The target was a nuclear transport factor 2 family protein from Alphaproteobacteria.

Target sequence: MSTAYAELAQAMDLYFDGFYTGDVDTLKKVFHPDCHLISGTGGSLANDPMEAVYARVRGRAKPSEVGQRRYDHILSIDLAGPETALVTCRIGLEPRLYTDYLNFVKLDGQWRIVSKVYTWVPVAEAAGAHPVTTAQAAE

Starting binder sequence: MYENFTLSELKGKEKKLELILESLEEFLKDKDMSKLRRKYAEKEYKFTKKVLKEVRRLKKEKEKQ

Predicted starting complex, target first:
């Protein structure tokens, strides 16, 4: 499949899986090195270059190690031209549920995120989202 | 890694990490969570607190400049 929408969906698989497994090498396939992650949650501007983002991904607990519930899905793909798109999505890192606005450009045949603006709410506000598995009870 | 952040960037990072810690503190109040999820959340909390301490140290250094 070679449509821009299919390509962007494949890029989003790398995004979702990279964060779920805490795999920086996977994330580097989809993030441009000059990308910044920007948020105004709580009324202060956070502005992180990719090196800081990768350091945090490497150092924090990995969702995949505990079989964390995945909330990941694409909300929209807005293709503005052959090399420019906005993808919006949900992604979970318990106890937080993020909504991300991802600006993509296509460079040398590859879609790259060049800016991420995001917000989050506690997952608890989405009541019933708690994982229900017998394996967690056997701990 | 944060040594190249401006004071403004450090202040923003400090607030972001504080909000993350608040979310984990609230999450850890759930006495019904599994031992595995609790251990995950405690590990995340300890790591985030360590990063916040470093960000605060650097912020204070730049405020003295």
């Amino acid at each position: 499949m070679s449509t821009a929408y299919a390509e962007l969906a494949q890029a989003m698989d790398l995004y979702f899986d990279g964060f779920y497994t805490g795999d920086v090498d996977t994330l580097k396939k989809v993030f441009h090195p000059d990308c910044h992650l920007i948020s105004g949650t709580g009324g202060s501007l956070a502005n992180d270059p990719m090196e800081a983002v990768y350091a945090r991904v490497r150092g924090r607990a990995k969702p995949s190690e505990v079989g964390q519930r995945r909330y990941d899905h694409i909300l929209s793909i807005d293709l503005a031209g052959p090399e420019t798109a906005l993808v919006t999505c949900r992604i979970g890192l318990e106890p937080r549920l993020y909504t991300d606005y991802l600006n993509f450009v296509k460079l040398d045949g590859q879609w790259r995120i060049v800016s991420k603006v995001y917000t989050w709410v506690p997952v608890a506000e989405a009541a019933g989202a708690h994982p229900v598995t017998t394996a967690q009870a056997a701990e | 890694m944060y040594e190249n952040f401006t004071l403004s960037e450090l202040k923003g990072k400090e607030k972001k990490l504080e909000l993350i810690l608040e979310s984990l503190e609230e999450f850890l109040k759930d006495k019904d969570m599994s031992k595995l999820r609790r251990k995950y959340a405690e590990k995340e909390y300890k790591f985030t607190k360590k990063v916040l301490k470093e960000v605060r140290r650097l912020k204070k250094e730049k405020e003295k400049q």

All structures and outcomes here were computed rather than measured, with each shift in binding reflecting how a structure prediction model scored that variant's interface.

## Step 1: Ser23 and Lys43

The first step changed the binder's Ser23 to Leu and Lys43 to Phe. Ser23, in the first helix, had hydrogen-bonded to target Arg96 and touched Trp120, while Lys43, in the second, had rested on target Ala61. Computed binding went down, and the starting design remained the incumbent.

Leu23 met target Pro95, Arg96, Trp120 and Pro122, and Phe43 met Arg60 and Ala61. The added packing may not have repaid the hydrogen bonds lost at binder positions 23 and 48, although neither change was tested alone.

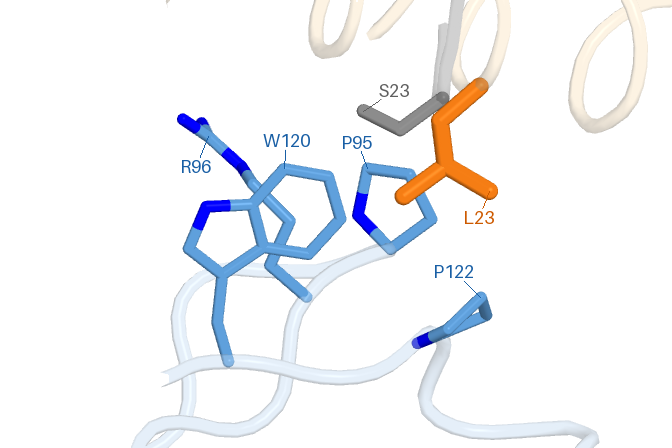
Ser23 to Leu beside target Pro95, Arg96, Trp120 and Pro122, with the old side chain gray, the new one orange and target residues blue. Throughout, dashed lines are the polar contacts of just the one model drawn; a bond that most other predictions lack is treated as absent in the text.

## Step 2: Ser34 and Tyr40

Ser34 to Ala was paired with Tyr40 to Arg. Ser34, in a binder loop, had no lasting contact, whereas Tyr40 had spread over target Ala61, Lys62, Pro63 and Val66 and hydrogen-bonded to Gln68. The variant was about level by the score and was not kept.

Arg40 still touched target Ala61 and Val66, and a new hydrogen bond to the backbone of Glu94 perhaps compensated for the missing ring.

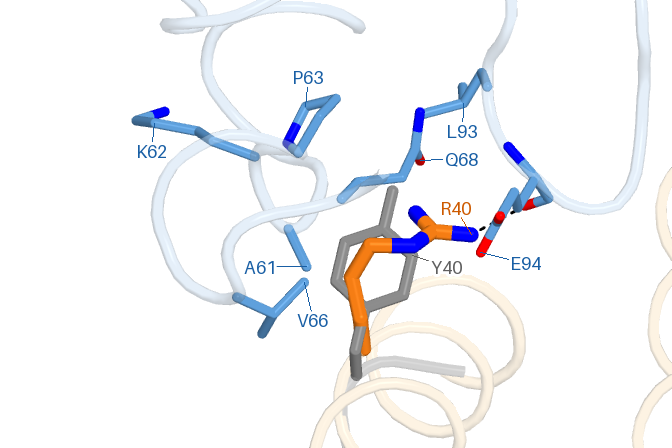
Tyr40 to Arg among target residues including Ala61, Val66, Gln68 and Glu94.

## Step 3: Thr48

The lone change was Thr48 to Glu, in the binder's second helix, where threonine had hydrogen-bonded to target Arg56. It brought a predicted gain, and the variant became the incumbent.

Glu48 formed a salt bridge with that arginine, whose positive charge probably favored a carboxylate over a neutral hydroxyl. Other pairings shifted too: binder Glu44 gave up its own bridge to Arg56, binder Lys43 gained one with target Glu65, and binder Tyr40 lost its hydrogen bond to target Gln68.

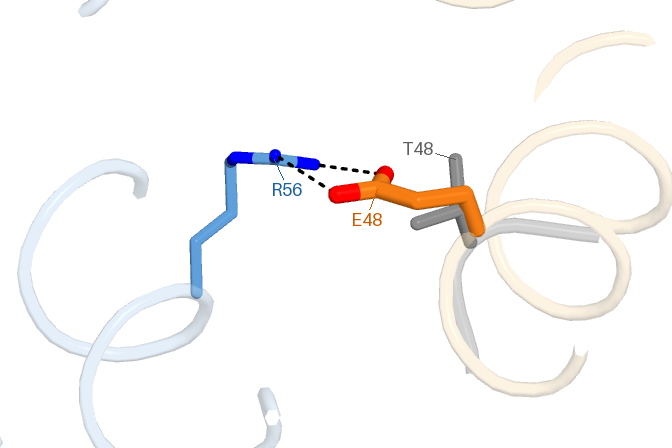
Thr48 to Glu next to target Arg56.

## Step 4: Ala41

Ala41 to Phe placed a ring at a second-helix position that had made no consistent contact with the target. Computed binding hardly moved, so alanine stayed.

Phe41 reached target Glu94, and binder Leu19 picked up target Trp120. A nonpolar ring probably had little to gain beside a charged glutamate.

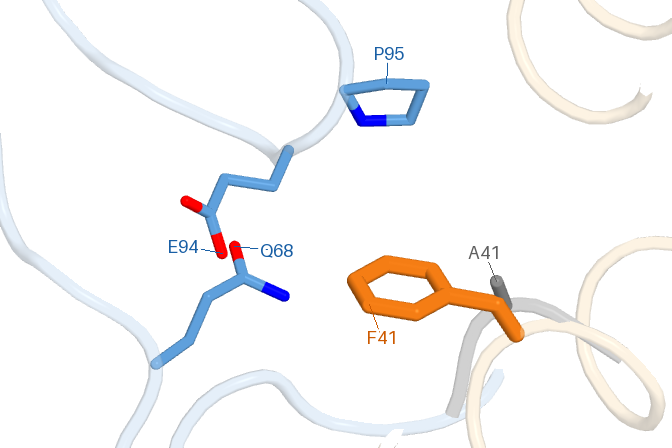
Ala41 to Phe near target Gln68, Glu94 and Pro95.

## Step 5: Lys15

Next came Lys15 to Ile in the first helix, where the lysine had leaned on target Ser44. There was no clear predicted gain or loss, and the incumbent stood.

Ile15 only grazed target Gly42 and Ser44, suggesting that neither the lysine's charge nor its reach toward this loop had contributed much.

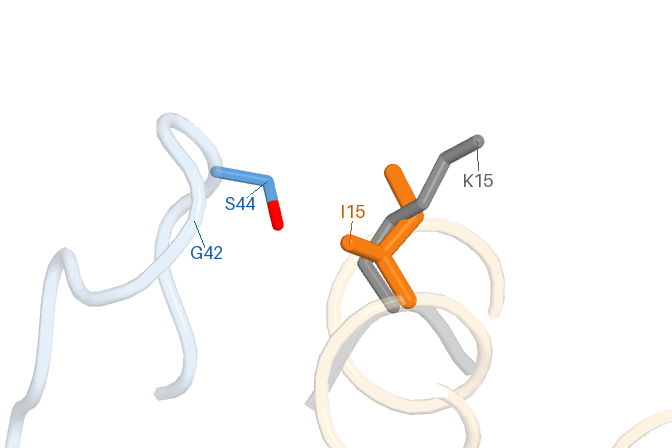
Lys15 to Ile opposite target Gly42 and Ser44.

## Step 6: Phe5

Phe5 to Lys altered the binder's N-terminal loop, where the ring had lain against target Pro49 and Ala52. The variant was inferior by the score and was dropped.

Lys5 traded that packing for a hydrogen bond to the backbone of target Asn47, and the bridge from binder Lys43 to target Glu65 disappeared. A flexible, charged side chain was probably a poor cover for the small nonpolar patch.

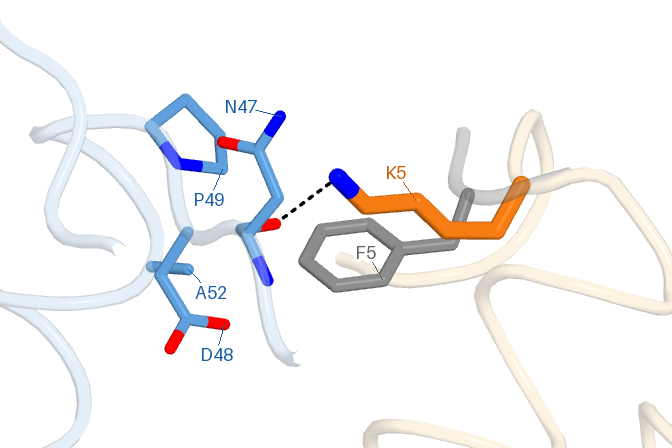
Phe5 to Lys with target Asn47, Asp48, Pro49 and Ala52.

## Step 7: Ser23 and Tyr40

This step combined Ser23 to Tyr with Tyr40 to Phe. The serine had engaged target Arg96 and Trp120, and Tyr40 had covered much of the target stretch from Ala61 to Gln68. The result was a predicted loss, and neither change was retained.

Tyr23 lay on target Trp120 and Pro122 without bonding to Arg96, while Phe40 preserved the ring's contacts and added target Leu93. That made position 23 the likelier cause, though binder Lys43 and Glu44 also lost polar contacts, which either change could have disturbed.

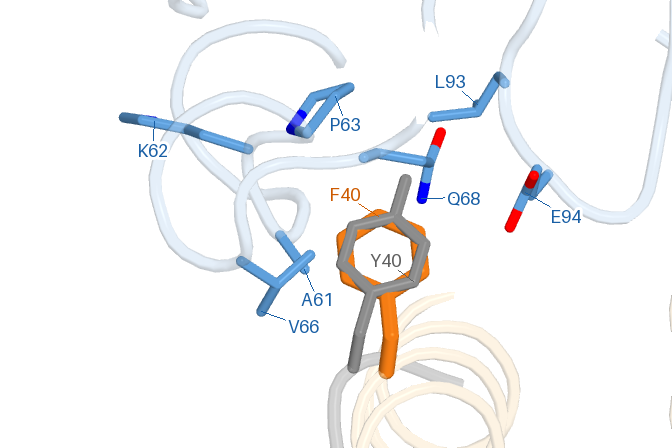
Tyr40 to Phe amid target residues including Ala61, Pro63, Val66, Gln68 and Leu93.

## Step 8: Lys43

Lys43 to Arg exchanged one positive side chain for another. The lysine had touched target Ala61 and formed a salt bridge with Glu65. The score did not clearly separate variant from incumbent, and lysine was kept.

Arg43 reproduced those contacts, so either basic residue appeared to serve.

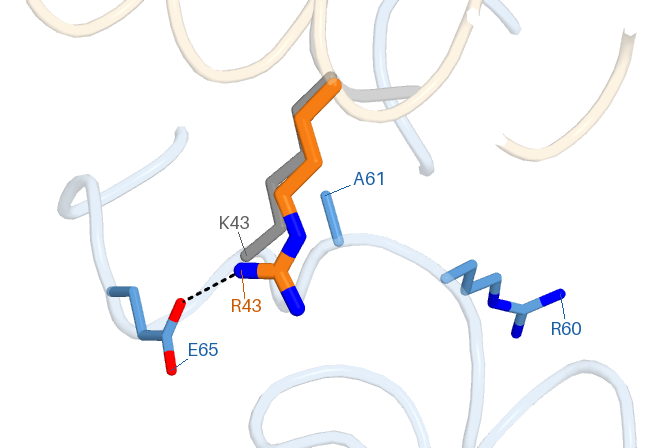
Lys43 to Arg alongside target Arg60, Ala61 and Glu65.

## Step 9: Phe5 and Glu48

Phe5 to Gly came with Glu48 to Arg. The ring had covered target Pro49 and Ala52, and the glutamate had paired with target Arg56. Computed binding went down sharply, leaving the incumbent in place.

The binder could not be placed reliably, so no new contacts could be read. Stripping away the ring while setting a positive charge opposite an arginine plausibly undermined both sites, in unknown proportions.

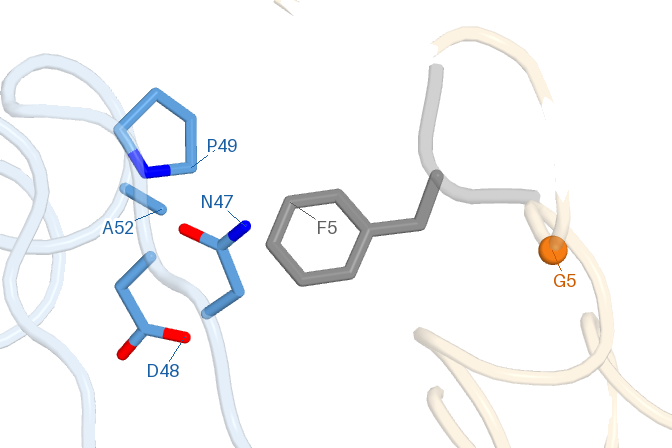
Phe5 to Gly, laid onto the earlier design's pose, near target Asn47, Asp48, Pro49 and Ala52.

## Step 10: Leu36 and Arg37

Neighbors in the second helix changed together, Leu36 to Val and Arg37 to Met. The leucine had touched target Val66, and the arginine had made a salt bridge with target Glu94. Predicted binding was essentially unchanged, and the pair was set aside.

Both new side chains settled against target Val66. The lost bridge was apparently either minor or offset by the methionine's nonpolar contact.

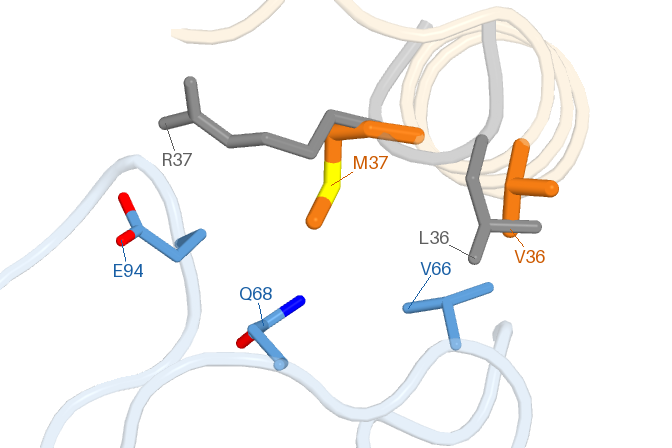
Leu36 to Val and Arg37 to Met with target Val66, Gln68 and Glu94.

## Step 11: Leu24

Leu24 to Val shortened a first-helix side chain that had sat against target Pro95. Computed binding held roughly steady, and the incumbent kept its leucine.

Val24 still reached the proline, which probably explained why the smaller hydrophobic residue was tolerated.

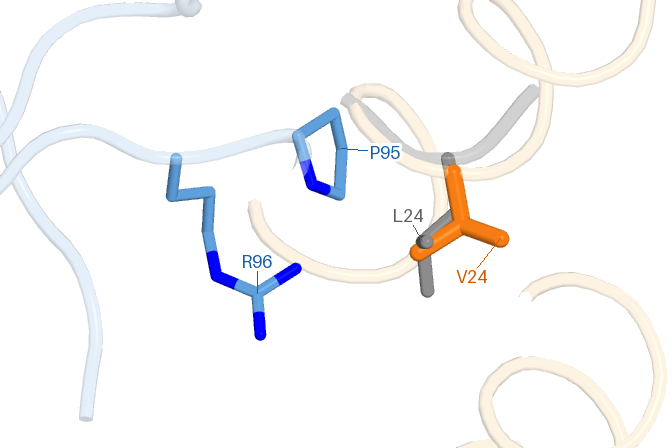
Leu24 to Val beside target Pro95 and Arg96.

## Step 12: Leu17 and Leu19

The changes were Leu17 to Ala and Leu19 to Val, both in the first helix. Leu17 had only brushed target Arg56, while Leu19 had rested on target Thr41. A predicted loss followed, and both leucines stayed.

Ala17 had no regular partner, and Val19 touched target Trp120 instead of Thr41. Binder Lys16 also came near the like charge of target Arg56. The shorter side chains may have seated the helix less well, and valine generally favors helices less than leucine does.

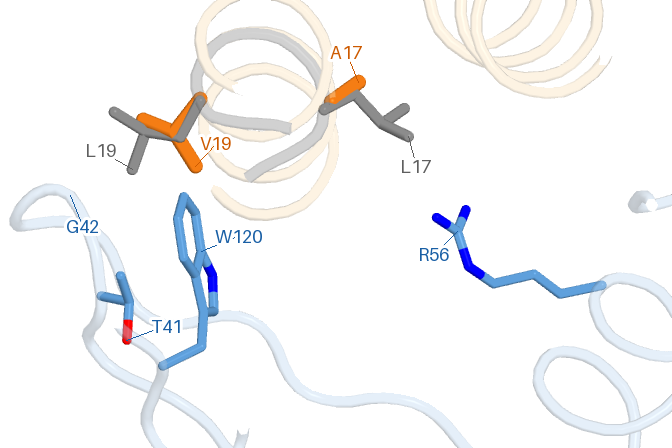
Leu17 to Ala and Leu19 to Val near target Thr41, Gly42, Arg56 and Trp120.

## Step 13: Phe5 and Gly12

Phe5 to Ser was tried with Gly12 to Leu. The phenylalanine had contacted target Pro49 and Ala52, and the glycine, in the first helix, had skimmed target Ser44, Leu45 and Ala46. By the score this design was inferior, and it went no further.

Ser5 found no stable contact, Leu12 remained at the fringe, and binder Ile20 came away from target Arg96. Loss of the ring was the likely cause, in line with step 6, though Leu12 may have contributed.

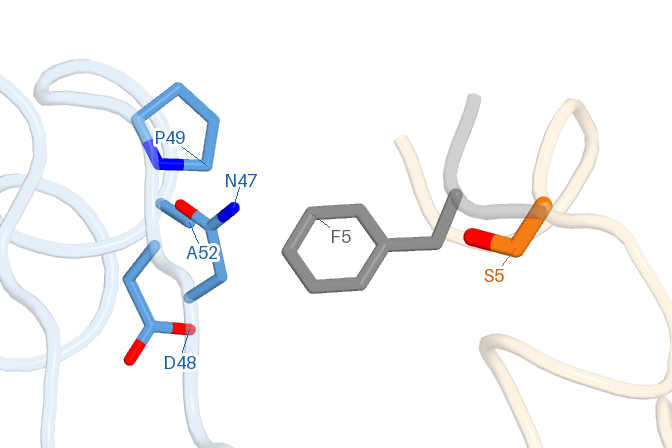
Phe5 to Ser facing target Asn47, Asp48, Pro49 and Ala52.

## Step 14: Ile20

Ile20 to Leu moved the branch point of a first-helix side chain that had pressed against target Arg96. Computed binding fell, so isoleucine remained.

Leu20 touched target Trp120 as well as Arg96, so the contacts did not explain the drop. Isoleucine's shape may simply have fitted better.

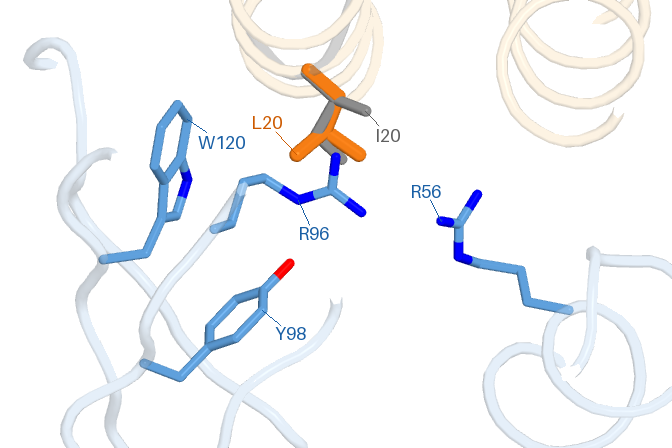
Ile20 to Leu among target Arg56, Arg96, Tyr98 and Trp120.

## Step 15: Arg37 and Glu44

Arg37 to Val and Glu44 to Gln replaced charged residues on the second helix. Arg37 had paired with target Glu94, and Glu44 had hydrogen-bonded to the backbone of target Ala61. The predicted loss was large, and the incumbent carried on.

The binder shifted on the target, with Val37 out of regular contact and Gln44 keeping the backbone bond. Since step 10 had tolerated losing the Arg37 bridge, suspicion fell on removing the negative charge at position 44, near the target's arginines, or on valine's fit at position 37.

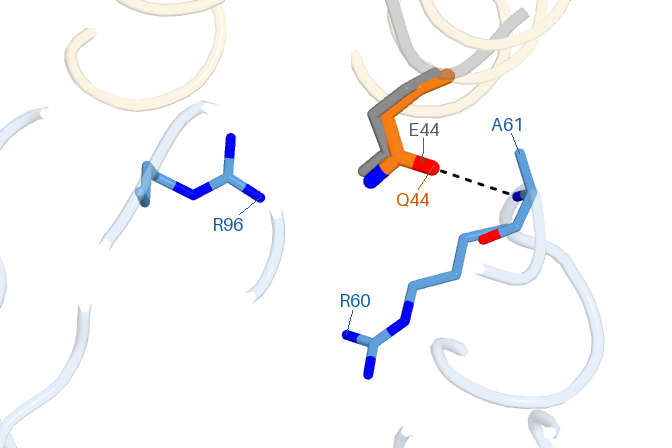
Glu44 to Gln with target Arg60, Ala61 and Arg96.

## Step 16: Ser23 and Phe47

Ser23 to Asp accompanied Phe47 to Ile. The serine had bonded to target Arg96 beside Trp120, and the ring, on the second helix, had lain across target Arg56, Gly59 and Arg60. The variant proved far inferior by the score and was discarded.

Its placement was too uncertain to assign contacts. Isoleucine may have been unable to replace a flat ring against the arginines and glycine, or aspartate may have fitted poorly despite the nearby positive charge.

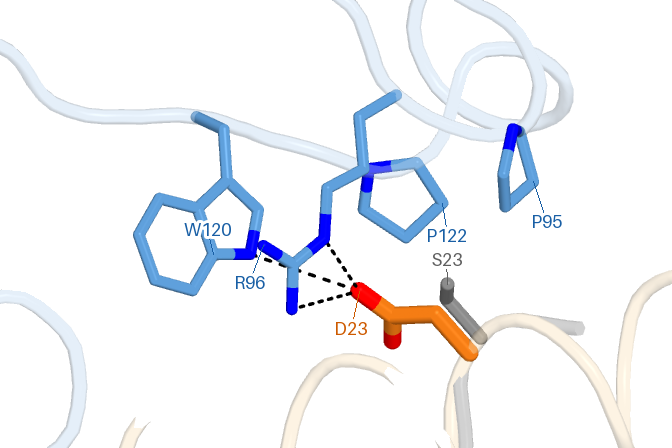
Ser23 to Asp near target Pro95, Arg96, Trp120 and Pro122.

## Step 17: Leu24 and Glu48

Leu24 to Val returned, now with Glu48 to Thr. The leucine had touched target Pro95, and the glutamate had made the salt bridge with target Arg56. Computed binding went down, and the incumbent was unchanged.

Val24 made only glancing contact with target Pro95 and Arg96. Thr48 again hydrogen-bonded to target Arg56, and binder Glu44 resumed its bridge to that arginine while losing its bond to target Ala61. Because Val24 alone had been neutral, undoing step 3 was the probable cause.

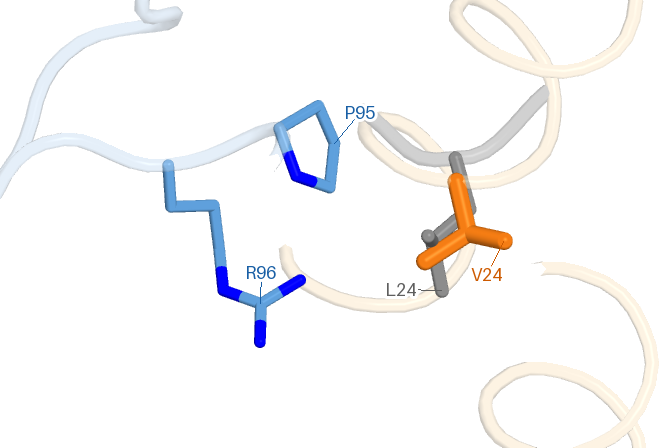
Leu24 to Val shown with target Pro95 and Arg96.

## Step 18: Lys16 and Asp32

Lys16 to Glu was combined with Asp32 to Tyr. Lys16, in the first helix, had touched target Ala46, hydrogen-bonded to Tyr118 and formed a salt bridge with Asp48, while the binder's loop residue Asp32 had no persistent partner. The variant was superior by the score and became the incumbent, carrying both changes.

Glu16 kept the contacts with target Ala46 and Tyr118 but sat near the like charge of Asp48, and Tyr32 did not engage the target, so the direct contacts did not explain the gain. The binder may have seated better overall, as its Phe5, Lys15 and Leu19 gained packing against target Asp48, Gly42 and Trp120, respectively. Neither change could be credited alone.

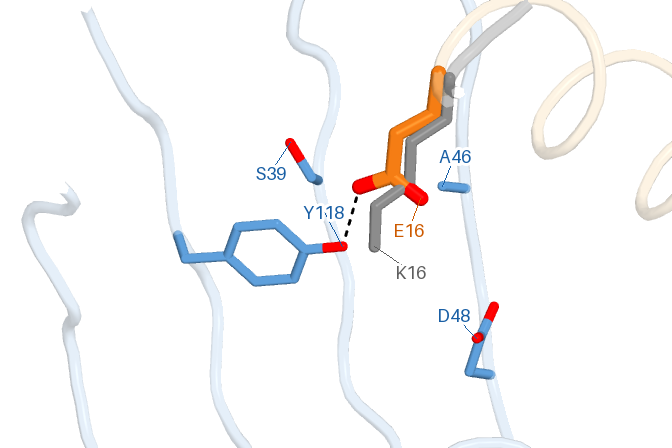
Lys16 to Glu beside target Ser39, Ala46, Asp48 and Tyr118.

## Step 19: Leu17 and Leu19

This step changed Leu17 to Met and Leu19 to Ser. Leu17 had scarcely reached target Arg56, whereas Leu19 had nestled against target Thr41 and Trp120. The pair gave a predicted loss and was not adopted.

Met17 made fuller contact with target Arg56, but Ser19 merely skirted Gly42 and Trp120, and binder Lys15 drew away from that glycine. As in step 12, shrinking Leu19 was a plausible cause, although position 17 changed both times.

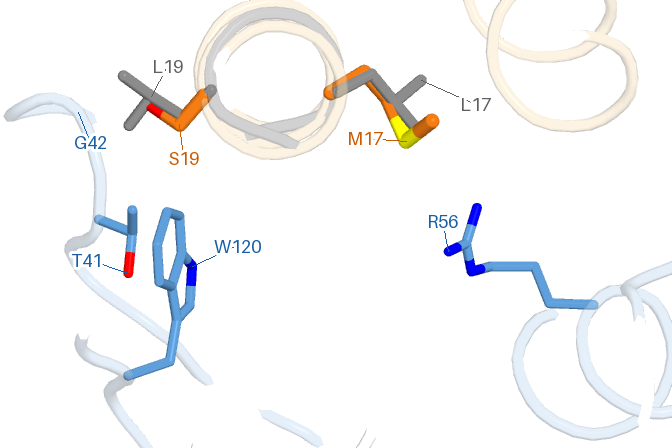
Leu17 to Met and Leu19 to Ser with target Thr41, Gly42, Arg56 and Trp120.

## The resulting design and what the predictions favored

The best design overall came from step 18: MYENFTLSELKGKEKELELILESLEEFLKDKYMSKLRRKYAEKEYKFEKKVLKEVRRLKKEKEKQ

It carried Thr48 to Glu, Lys16 to Glu and Asp32 to Tyr. It was far superior to the start by the score, and its interface was predicted with confidence.

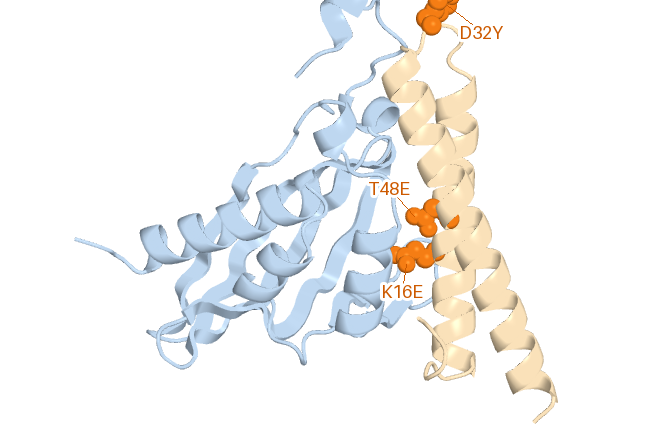
The whole final complex, with the target pale blue, the binder pale orange and the side chains that differ from the start as orange spheres.

The predictions most clearly favored glutamate at binder position 48 to pair with target Arg56, phenylalanine at 5 to cover target Pro49 and Ala52, and isoleucine over leucine at 20 against target Arg96. Binder Glu16 and Tyr32 were favored as a pair, for uncertain reasons.

Combined changes pointed more tentatively to a small hydrogen-bonding serine at 23 for target Arg96, a full-sized leucine at 19 for target Thr41 and Trp120, and an acid at 44 and an aromatic ring at 47 along the target's arginine-rich stretch from Arg56 to Ala61. Binder Tyr40 made broad contact around target Val66, though a variant with arginine there did about as well. Binder positions 15, 24, 34, 36, 37, 41 and 43 each tolerated at least one substitution without a predicted gain.

The predictions argued against removing the binder's Phe5 ring, enlarging Ser23, shrinking Leu19 or giving up the negative charge at 48, and the variants that replaced Glu44 or Phe47 were among the poorest. Extra contacts alone were no assurance of better computed binding.